Engineer: The target is Cupin, from Actinomycetes: MSTGSHGDVQLENEHFRVTQWTIEPGGVIPMHRHDFEYVVIPLVTDIMHVRNADGTEIEAALQTGVSYTRPAGSEHEVSNPHSSANIVFVEVEKLA

The starting nanobody, numbered sequentially along its chain, is: QVQLVETGGGLVQAGGSLRLSCAASGSTSNIKVMGWFRQAPGKEREFVATIDWSSGITYYADSVKGRFTISRDNGKNMVYLQMHSLKPEDTAIYYCAAFAYDPDTNLGLLVYWGQGTQVTVSS

The predicted pose of the binder on its target:
């Protein structure tokens, strides 16, 4: 069964891993935990839905090119329940 | 806290025009983006248009490009949506939205919503 999302690793070295994520309309990146601190760089403007491991839910606003950080240990499911367009963003994980 | 108040909704014939306004008040210094979303009966809420508060760079949903224009007045904390060539498919509740930094965490943008204003386009 397709999740309606995919990640494409653009580069990885000893310090960073850079992945572009796409979430199609109705798609989801299933519950996952981030082992590293990371930067999110939206490539589109839209609203993304986030369900945290503790059950809290938020609407994360994405503005093209406006970056933000997330701490290591973040655990969540991320979805595109409300848009007819792809949600696309880049994650830059700080490995070292 | 940011409060958003929309005005300008109403009933209009297809092909007509309307101008929506949204006033922001409260803790507005962290607002990065303002914009409009809409929700038609039985449908999901969808993006319409946003404007970056400082730079004025705009983004539009494909369905409204060429017909809608978003603009801002930073001095009055106002955002506007000028709608032309309205179609019955544009019938929806239109919500003003503000994307603002969380001042306590800097973990991304929070979204604040207005109460919405009804736009009805008759055929």
């Amino acid at each position: 069964m397709s999740t309606g999302s995919h990640g494409d690793v653009q580069l990885e070295n000893e310090h960073f891993r850079v992945t572009q994520w796409t979430i199609e309309p109705g798609g989801v990146i299933p519950m996952h935990r981030h082992d590293f601190e990371y930067v999110v760089i939206p490539l589109v403007t839209d609203i993304m839905h986030v369900r945290n491991a503790d059950g809290t839910e938020i609407e994360a606003a994405l503005q093209t090119g406006v970056s933000y950080t997330r701490p290591a240990g973040s655990e969540h499911e991320v979805s595109n329940p409300h848009s007819s367009a792809n949600i696309v963003f880049v994650e830059v994980e700080k490995l070292a | 806290q940011v409060q958003l108040v929309e005005t300008g909704g109403g009933l209009v014939q297809a092909g007509g025009s309307l101008r929506l306004s949204c006033a922001a008040s409260g803790s507005t210094s962290n607002i990065k983006v303002m914009g409009w979303f809409r929700q038609a009966p039985g449908k999901e809420r969808e993006f319409v248009a946003t404007i970056d508060w400082s730079s004025g760079i705009t983004y539009y949903a494909d369905s409204v490009k060429g017909r809608f224009t978003i603009s801002r007045d930073n001095g009055k904390n106002m955002v506007y949506l000028q709608m032309h060539s309205l179609k019955p498919e544009d019938t929806a509740i239109y919500y003003c939205a503000a994307f603002a930094y969380d001042p306590d965490t800097n973990l991304g943008l929070l979204v604040y919503w207005g109460q919405g204003t009804q736009v009805t386009v008759s055929s």

Analyst: Every structure and every change in binding described here is predicted, not measured.

Engineer: What happens in round one, with Tyr59Asp, Phe99Ile and Leu107Phe in the binder?

Analyst: The variant ranks far worse, so the start remains the running best. Originally, Tyr59 in CDR2 rests against target Gln63 and Thr64, while in CDR3 Phe99 covers target Ile47 and Ala61, and Leu107 grazes target Tyr68 through Pro71. The variant has no reliable placement, and the three effects cannot be separated.

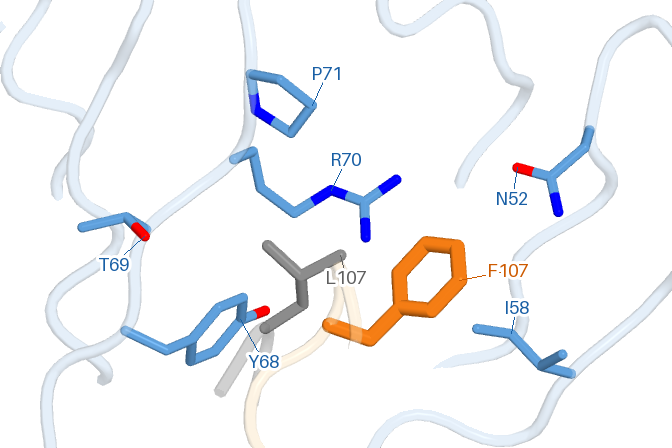
Leu107Phe overlaid on the earlier pose, with the old side chain gray, the new one orange and target residues, including Tyr68 and Arg70, blue. Throughout, dashed lines are the polar contacts of just the one model drawn; the text goes by what most predictions agree on, which may be fewer bonds.

Engineer: And Val111Ile alone, in CDR3?

Analyst: It is predicted to bind more weakly, so valine stays. Val111 sits against target Ile47 and Glu59. Isoleucine also reaches target Ala61, but binder Leu109 loses its backbone hydrogen bond to that residue. The extra bulk may nudge the two backbones apart.

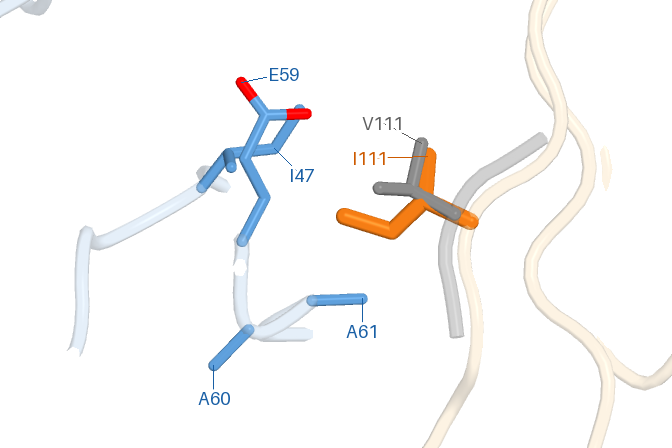
Val111Ile beside target Ile47, Glu59 and Ala61.

Engineer: What about Leu109Arg, in the same loop?

Analyst: That is a far poorer predicted binder and is dropped. Leu109 lies against target Ala61 and pairs with its backbone, whereas arginine leaves no dependable model of the complex. A charge probably fits badly beside that small nonpolar residue.

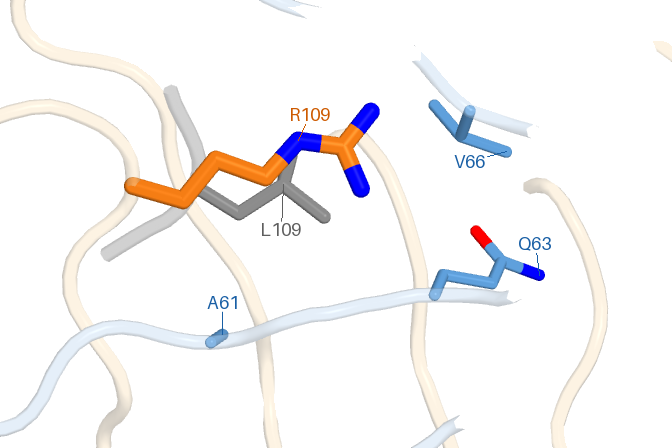
Leu109Arg with target Ala61, Gln63 and Val66.

Engineer: Round four combines Lys32Tyr, Phe99Met and Leu107Asp. How does it fare?

Analyst: It ranks far worse, and the start stands. Lys32 in CDR1 has no consistent partner and Leu107 only skims the target, so disturbing Phe99's fit against target Ile47 and Ala61 is a plausible cause. With three swaps and no trustworthy pose, that remains a guess.

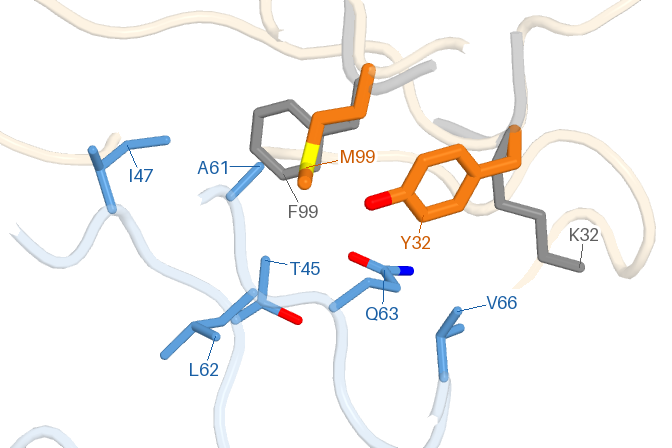
Phe99Met and Lys32Tyr overlaid on the earlier pose, near target Ile47, Ala61 and Val66.

Engineer: What do Leu107Gly, Gly108Leu and Leu109Tyr do together?

Analyst: The modelled interface improves, making this the running best. Position 107 stays peripheral. Where Gly108 only brushes target Tyr68, leucine nestles against target Ile58, Tyr68 and Arg70. Tyr109 keeps the backbone bond to target Ala61 and lays its ring against target Val66 and Tyr68. Binder Thr105 also gains a backbone hydrogen bond to target Arg70, and binder Asn106 meets target Pro71. CDR3 seems to bury more nonpolar surface, though this round cannot credit any single swap.

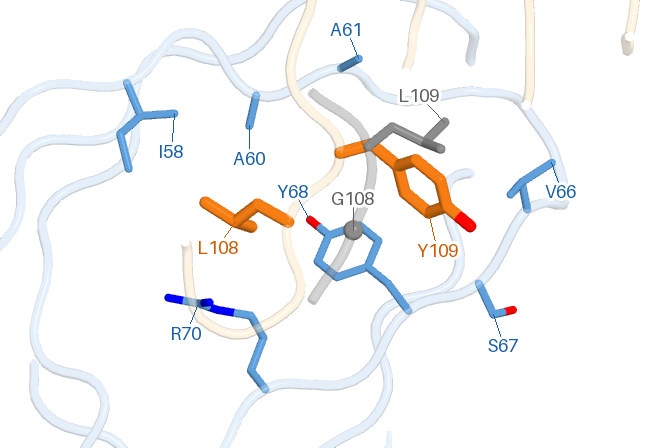
Leu109Tyr and Gly108Leu among target Ile58, Val66, Tyr68 and Arg70.

Engineer: On that design, what comes of Val33Ser, Phe99Gly and Leu110Asn?

Analyst: Predicted binding is far weaker, and none is kept. Val33 in CDR1 touches target Gln63, Phe99 spans target Ile47, Ala61, Leu62 and Gln63, and Leu110 sits at the margin. All three swaps remove nonpolar bulk, which may be why the variant finds no convincing position.

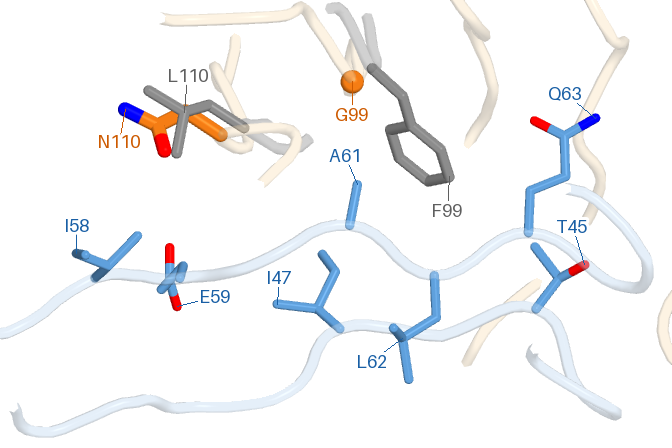
Phe99Gly and Leu110Asn with target Ile47, Ile58 and Ala61.

Engineer: How does Tyr109Glu do by itself?

Analyst: It ranks far worse, so tyrosine stays. The ring against target Val66 and Tyr68 gives way to a carboxylate, and the binder can no longer be placed reliably. Taken with arginine, this suggests that a charge of either sign is costly to bury here.

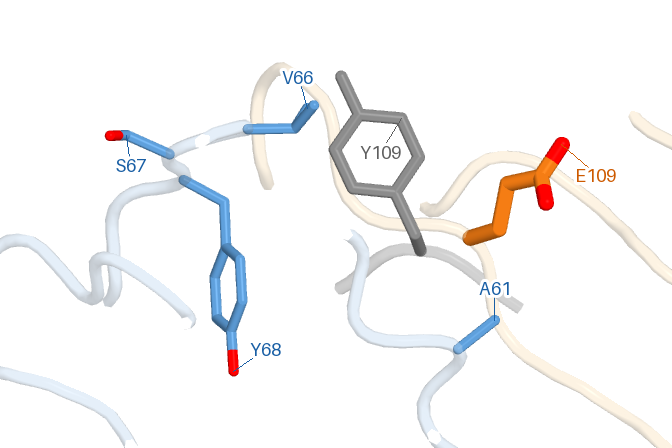
Tyr109Glu beside target Ala61, Val66 and Tyr68.

Engineer: Round eight brings Tyr59Phe, Thr105His and Val111Ala. What is the result?

Analyst: The modelled interface deteriorates sharply, and the running best holds. Phe59 keeps target Thr64 but loses Gln63. His105 retains the backbone bond to target Arg70 and, like binder Leu110, gains target Ile58. Ala111 stays on target Ile47 and trades packing against Glu59 for a backbone bond. Elsewhere, binder Glu44 and Thr50 lose hydrogen bonds to target His82 and Gln63 respectively, and binder Lys32 leaves target Val66. The losses apparently outweigh the gains.

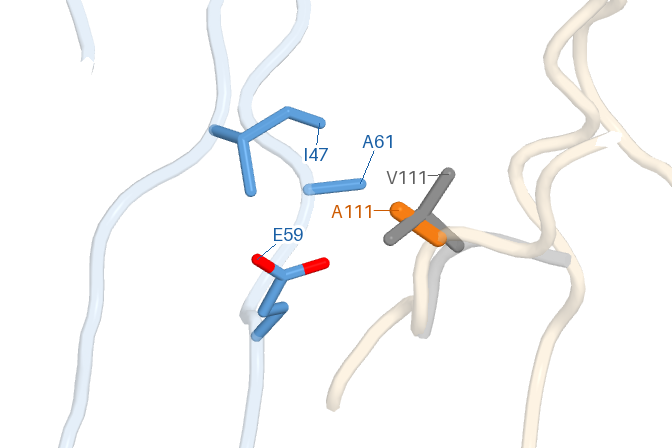
Val111Ala with target Ile47, Glu59 and Ala61.

Engineer: And Leu108Asp alone?

Analyst: It is predicted to bind far worse and is discarded. Leucine fills the space among target Ile58, Tyr68 and Arg70, while aspartate yields no credible pose. Although that arginine could offer a salt bridge, the site appears to favor nonpolar bulk.

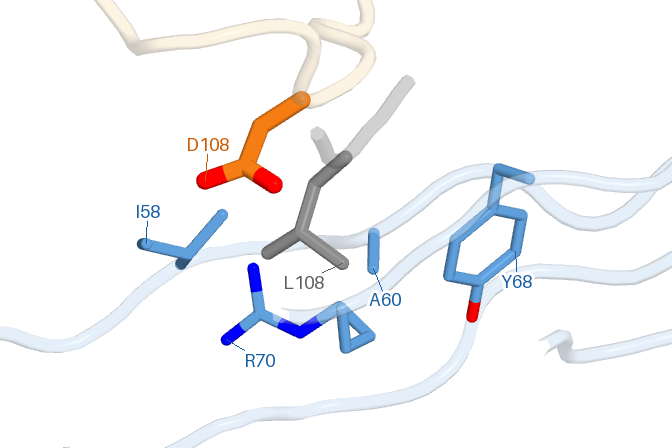
Leu108Asp overlaid on the earlier pose, among target Ile58, Tyr68 and Arg70.

Engineer: What about Asp52Ser with Phe99Tyr?

Analyst: The pair ranks far worse, so neither carries forward. Asp52 in CDR2 only grazes target Val66, whereas Phe99 is closely packed near target Ile47 and Ala61. An added hydroxyl might not fit there, but the placement is uncertain and serine could also contribute.

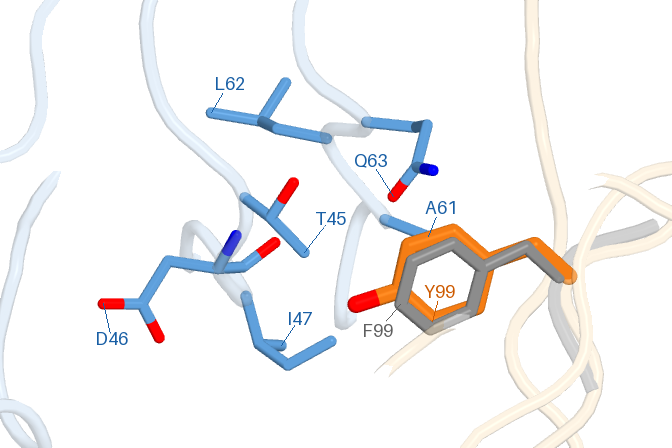
Phe99Tyr overlaid on the earlier pose, near target Ile47, Ala61 and Leu62.

Engineer: Round eleven has Tyr59Lys, Thr105Arg and Leu108Glu. Where does it land?

Analyst: It is a much poorer predicted binder and is set aside. Charged residues replace the ring on target Gln63 and Thr64, the threonine bonded to target Arg70 and the leucine against target Ile58 and Tyr68. No clear pose emerges. Glu108 echoes the aspartate result, though it is not isolated here.

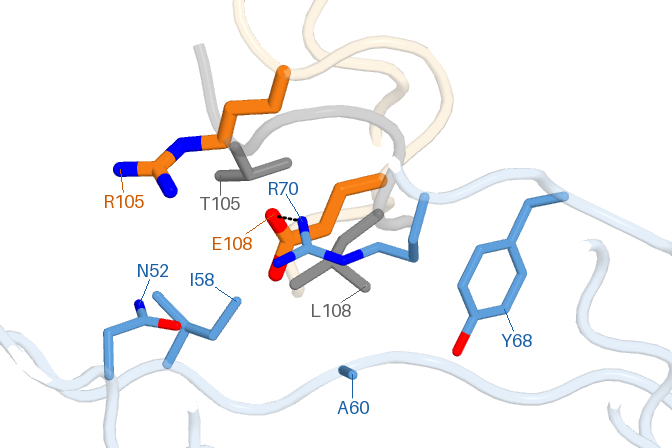
Leu108Glu and Thr105Arg with target Ile58, Tyr68 and Arg70.

Engineer: What does Leu110Ile do?

Analyst: It ranks better and becomes the running best. Both side chains only brush target Ile58, Glu59 and Ala61, and binder Glu44 in the framework loses its hydrogen bond to target His82. The contacts do not explain this gain.

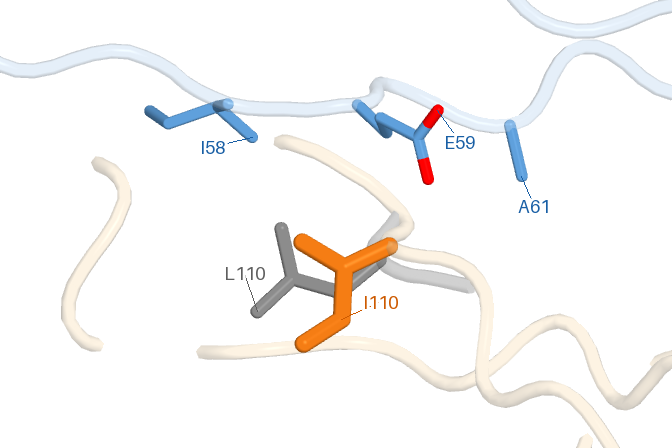
Leu110Ile beside target Ile58, Glu59 and Ala61.

Engineer: And adding Asp52Leu with Gly107Asn?

Analyst: That design is predicted to bind more tightly and takes over as the running best. Leu52 settles against target Gln63 and Val66, where aspartate scarcely reaches the valine. Asn107 turns glycine's glancing contact into a hydrogen bond with target Thr69. Binder Lys32 loses target Val66, and binder Phe99 loses target Leu62. Matching leucine to a valine and an amide to a threonine both make chemical sense, and either could carry the gain.

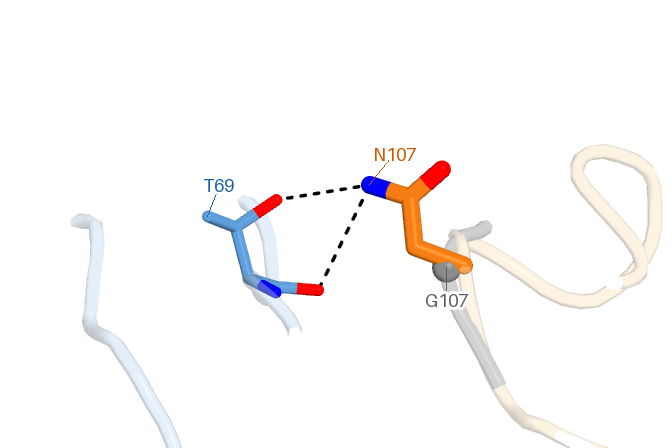
Gly107Asn next to target Thr69.

Engineer: Round fourteen pairs Asn106Gly with Leu108Gly. How does it compare?

Analyst: It ranks worse, and both are dropped. Gly106 keeps the backbone bond to target Arg70 but loses Pro71. Gly108 merely skims target Tyr68, where leucine also reaches Ile58, Ala60 and Arg70. Binder Thr105 lets go of target Ile58 and Arg70, and binder Asn107 switches its bond from target Thr69 to Arg70. Lost packing and a floppier loop are likely causes.

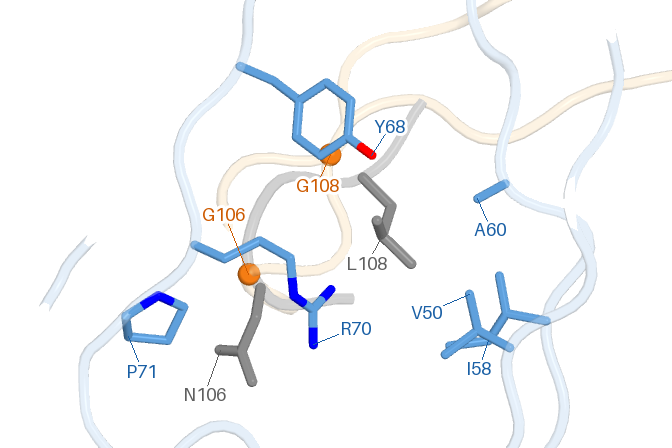
Leu108Gly and Asn106Gly with target Ile58, Tyr68, Arg70 and Pro71.

Engineer: What follows from Val33Asp, Phe99Tyr and Tyr109Gly?

Analyst: Predicted binding is far weaker, leaving the running best unchanged. The swaps put a charge beside target Gln63, add a hydroxyl near target Ile47 and Ala61, and strip the ring from target Val66 and Tyr68. Any could matter, and the complex is too uncertain to show new contacts.

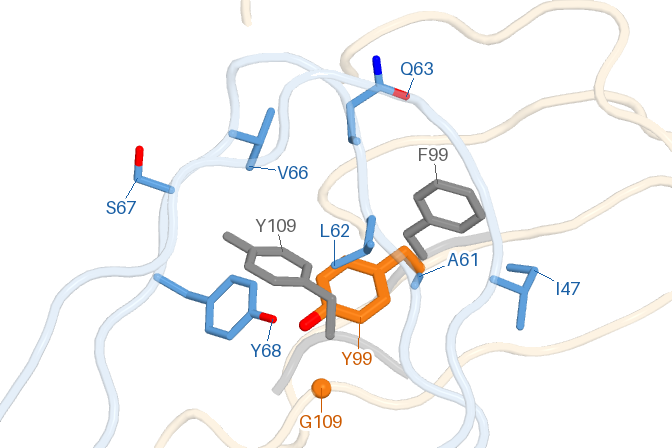
Phe99Tyr and Tyr109Gly overlaid on the earlier pose, near target Ile47, Ala61 and Tyr68.

Engineer: How about Tyr59Arg and Leu108Ser?

Analyst: The modelled interface deteriorates greatly, so neither stays. Arg59 holds target Thr64 but not Gln63, and Ser108 keeps only target Tyr68. Binder Glu44, Phe99 and Thr105 also lose target Ser83, Thr45 and Ile58 respectively. Thinner packing across the site probably accounts for the drop.

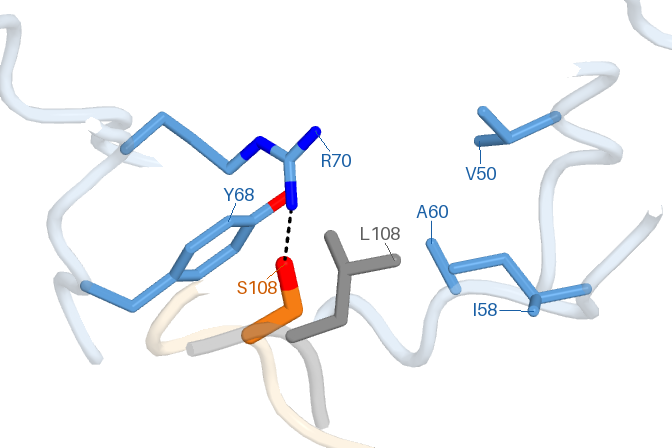
Leu108Ser among target Ile58, Ala60, Tyr68 and Arg70.

Engineer: What if Tyr109Leu restores the starting residue?

Analyst: It is predicted to bind worse, so tyrosine remains. Leucine keeps the packing and backbone bond at target Ala61 but misses Val66 and Tyr68. Binder Asn106 and Asn107 also lose their bonds to target Arg70 and Thr69. This isolates an advantage for tyrosine over leucine, perhaps from its longer reach.

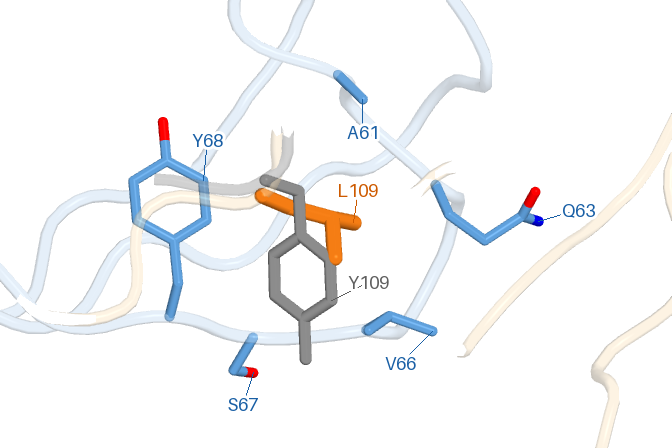
Tyr109Leu beside target Ala61, Val66 and Tyr68.

Engineer: And Tyr109Pro?

Analyst: It ranks about the same, and the running best keeps tyrosine. Proline gives up packing on target Ala61 and Val66 but retains Tyr68 and the backbone bond to Ala61, presumably through its carbonyl, since it has no amide hydrogen. Binder Tyr101 picks up target Val66, while binder Thr105 loses target Ile58 and Arg70, and binder Glu44 loses target Ser83. Touching target Tyr68, which leucine fails to do, may matter more than being aromatic.

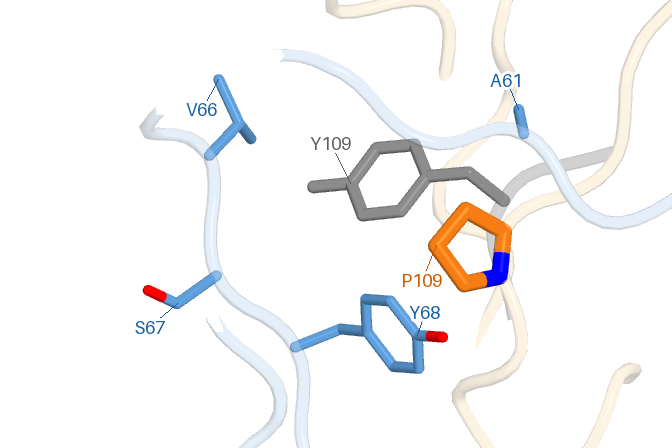
Tyr109Pro with target Ala61, Val66 and Tyr68.

Engineer: What do Thr105Leu, Asn107Glu and Leu108Gly give?

Analyst: A poorer predicted binder, which is not kept. Leu105 loses threonine's hold on target Ile58 and Arg70. Glu107 exchanges the bond to target Thr69 for packing on Ile58 and a salt bridge with Arg70, while Gly108 only grazes target Tyr68 and Arg70. The new charge pair seemingly cannot repay the lost contacts.

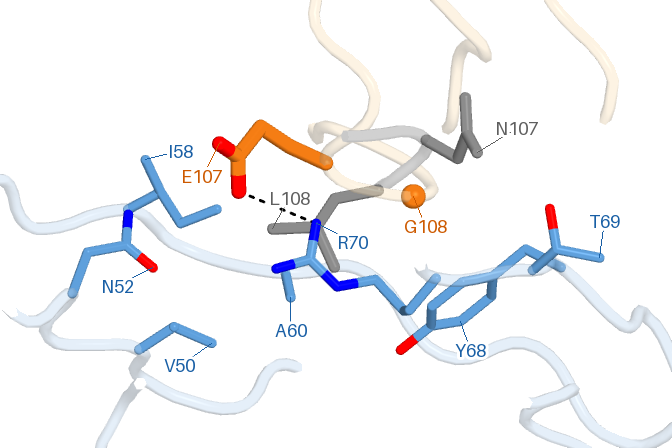
Leu108Gly and Asn107Glu near target Ile58, Tyr68, Thr69 and Arg70.

Engineer: Which design is best overall?

Analyst: The one from round thirteen, which ranks far better than the start and has a confidently modelled interface. It carries Asp52Leu, Leu107Asn, Gly108Leu, Leu109Tyr and Leu110Ile: QVQLVETGGGLVQAGGSLRLSCAASGSTSNIKVMGWFRQAPGKEREFVATILWSSGITYYADSVKGRFTISRDNGKNMVYLQMHSLKPEDTAIYYCAAFAYDPDTNNLYIVYWGQGTQVTVSS

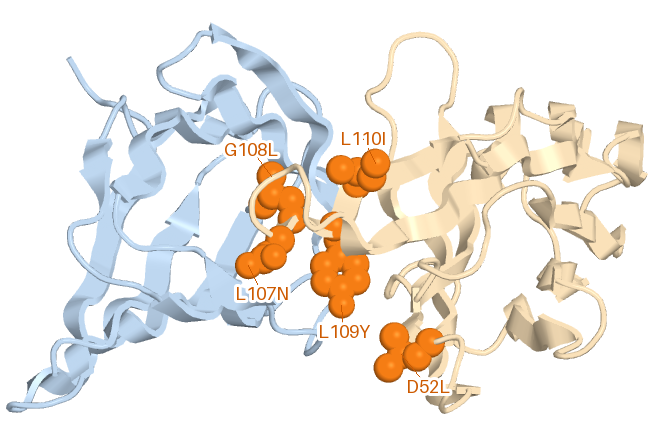
The final complex, with the target pale blue, the binder pale orange and side chains that differ from the start as orange spheres.

Engineer: So what does this target want from a binder?

Analyst: The predictions favor a CDR3 that covers the target's exposed strands with largely nonpolar side chains. That means leucine at 108 against target Ile58, Ala60, Tyr68 and Arg70, and tyrosine or proline at 109, touching target Tyr68 and pairing with the backbone of Ala61. Valine is preferred over isoleucine at 111, and isoleucine over leucine at 110. Phe99 covers target Ile47 and Ala61, and every variant replacing it ranks far worse, though always with other swaps present.

Around that core, the favored design has binder residues 105 to 107 hydrogen bonding to target Thr69 and Arg70, and binder Val33, Leu52 and Tyr59 gathered around target Gln63. Its framework contributes too, with Phe37, Phe47 and Trp113 covering target Thr45 through Ile47. The predictions disfavor charge at 109 and aspartate at 108. Less certainly, because the evidence comes from combined swaps, they also argue against shrinking Leu108 or Val111 and against replacing Tyr59.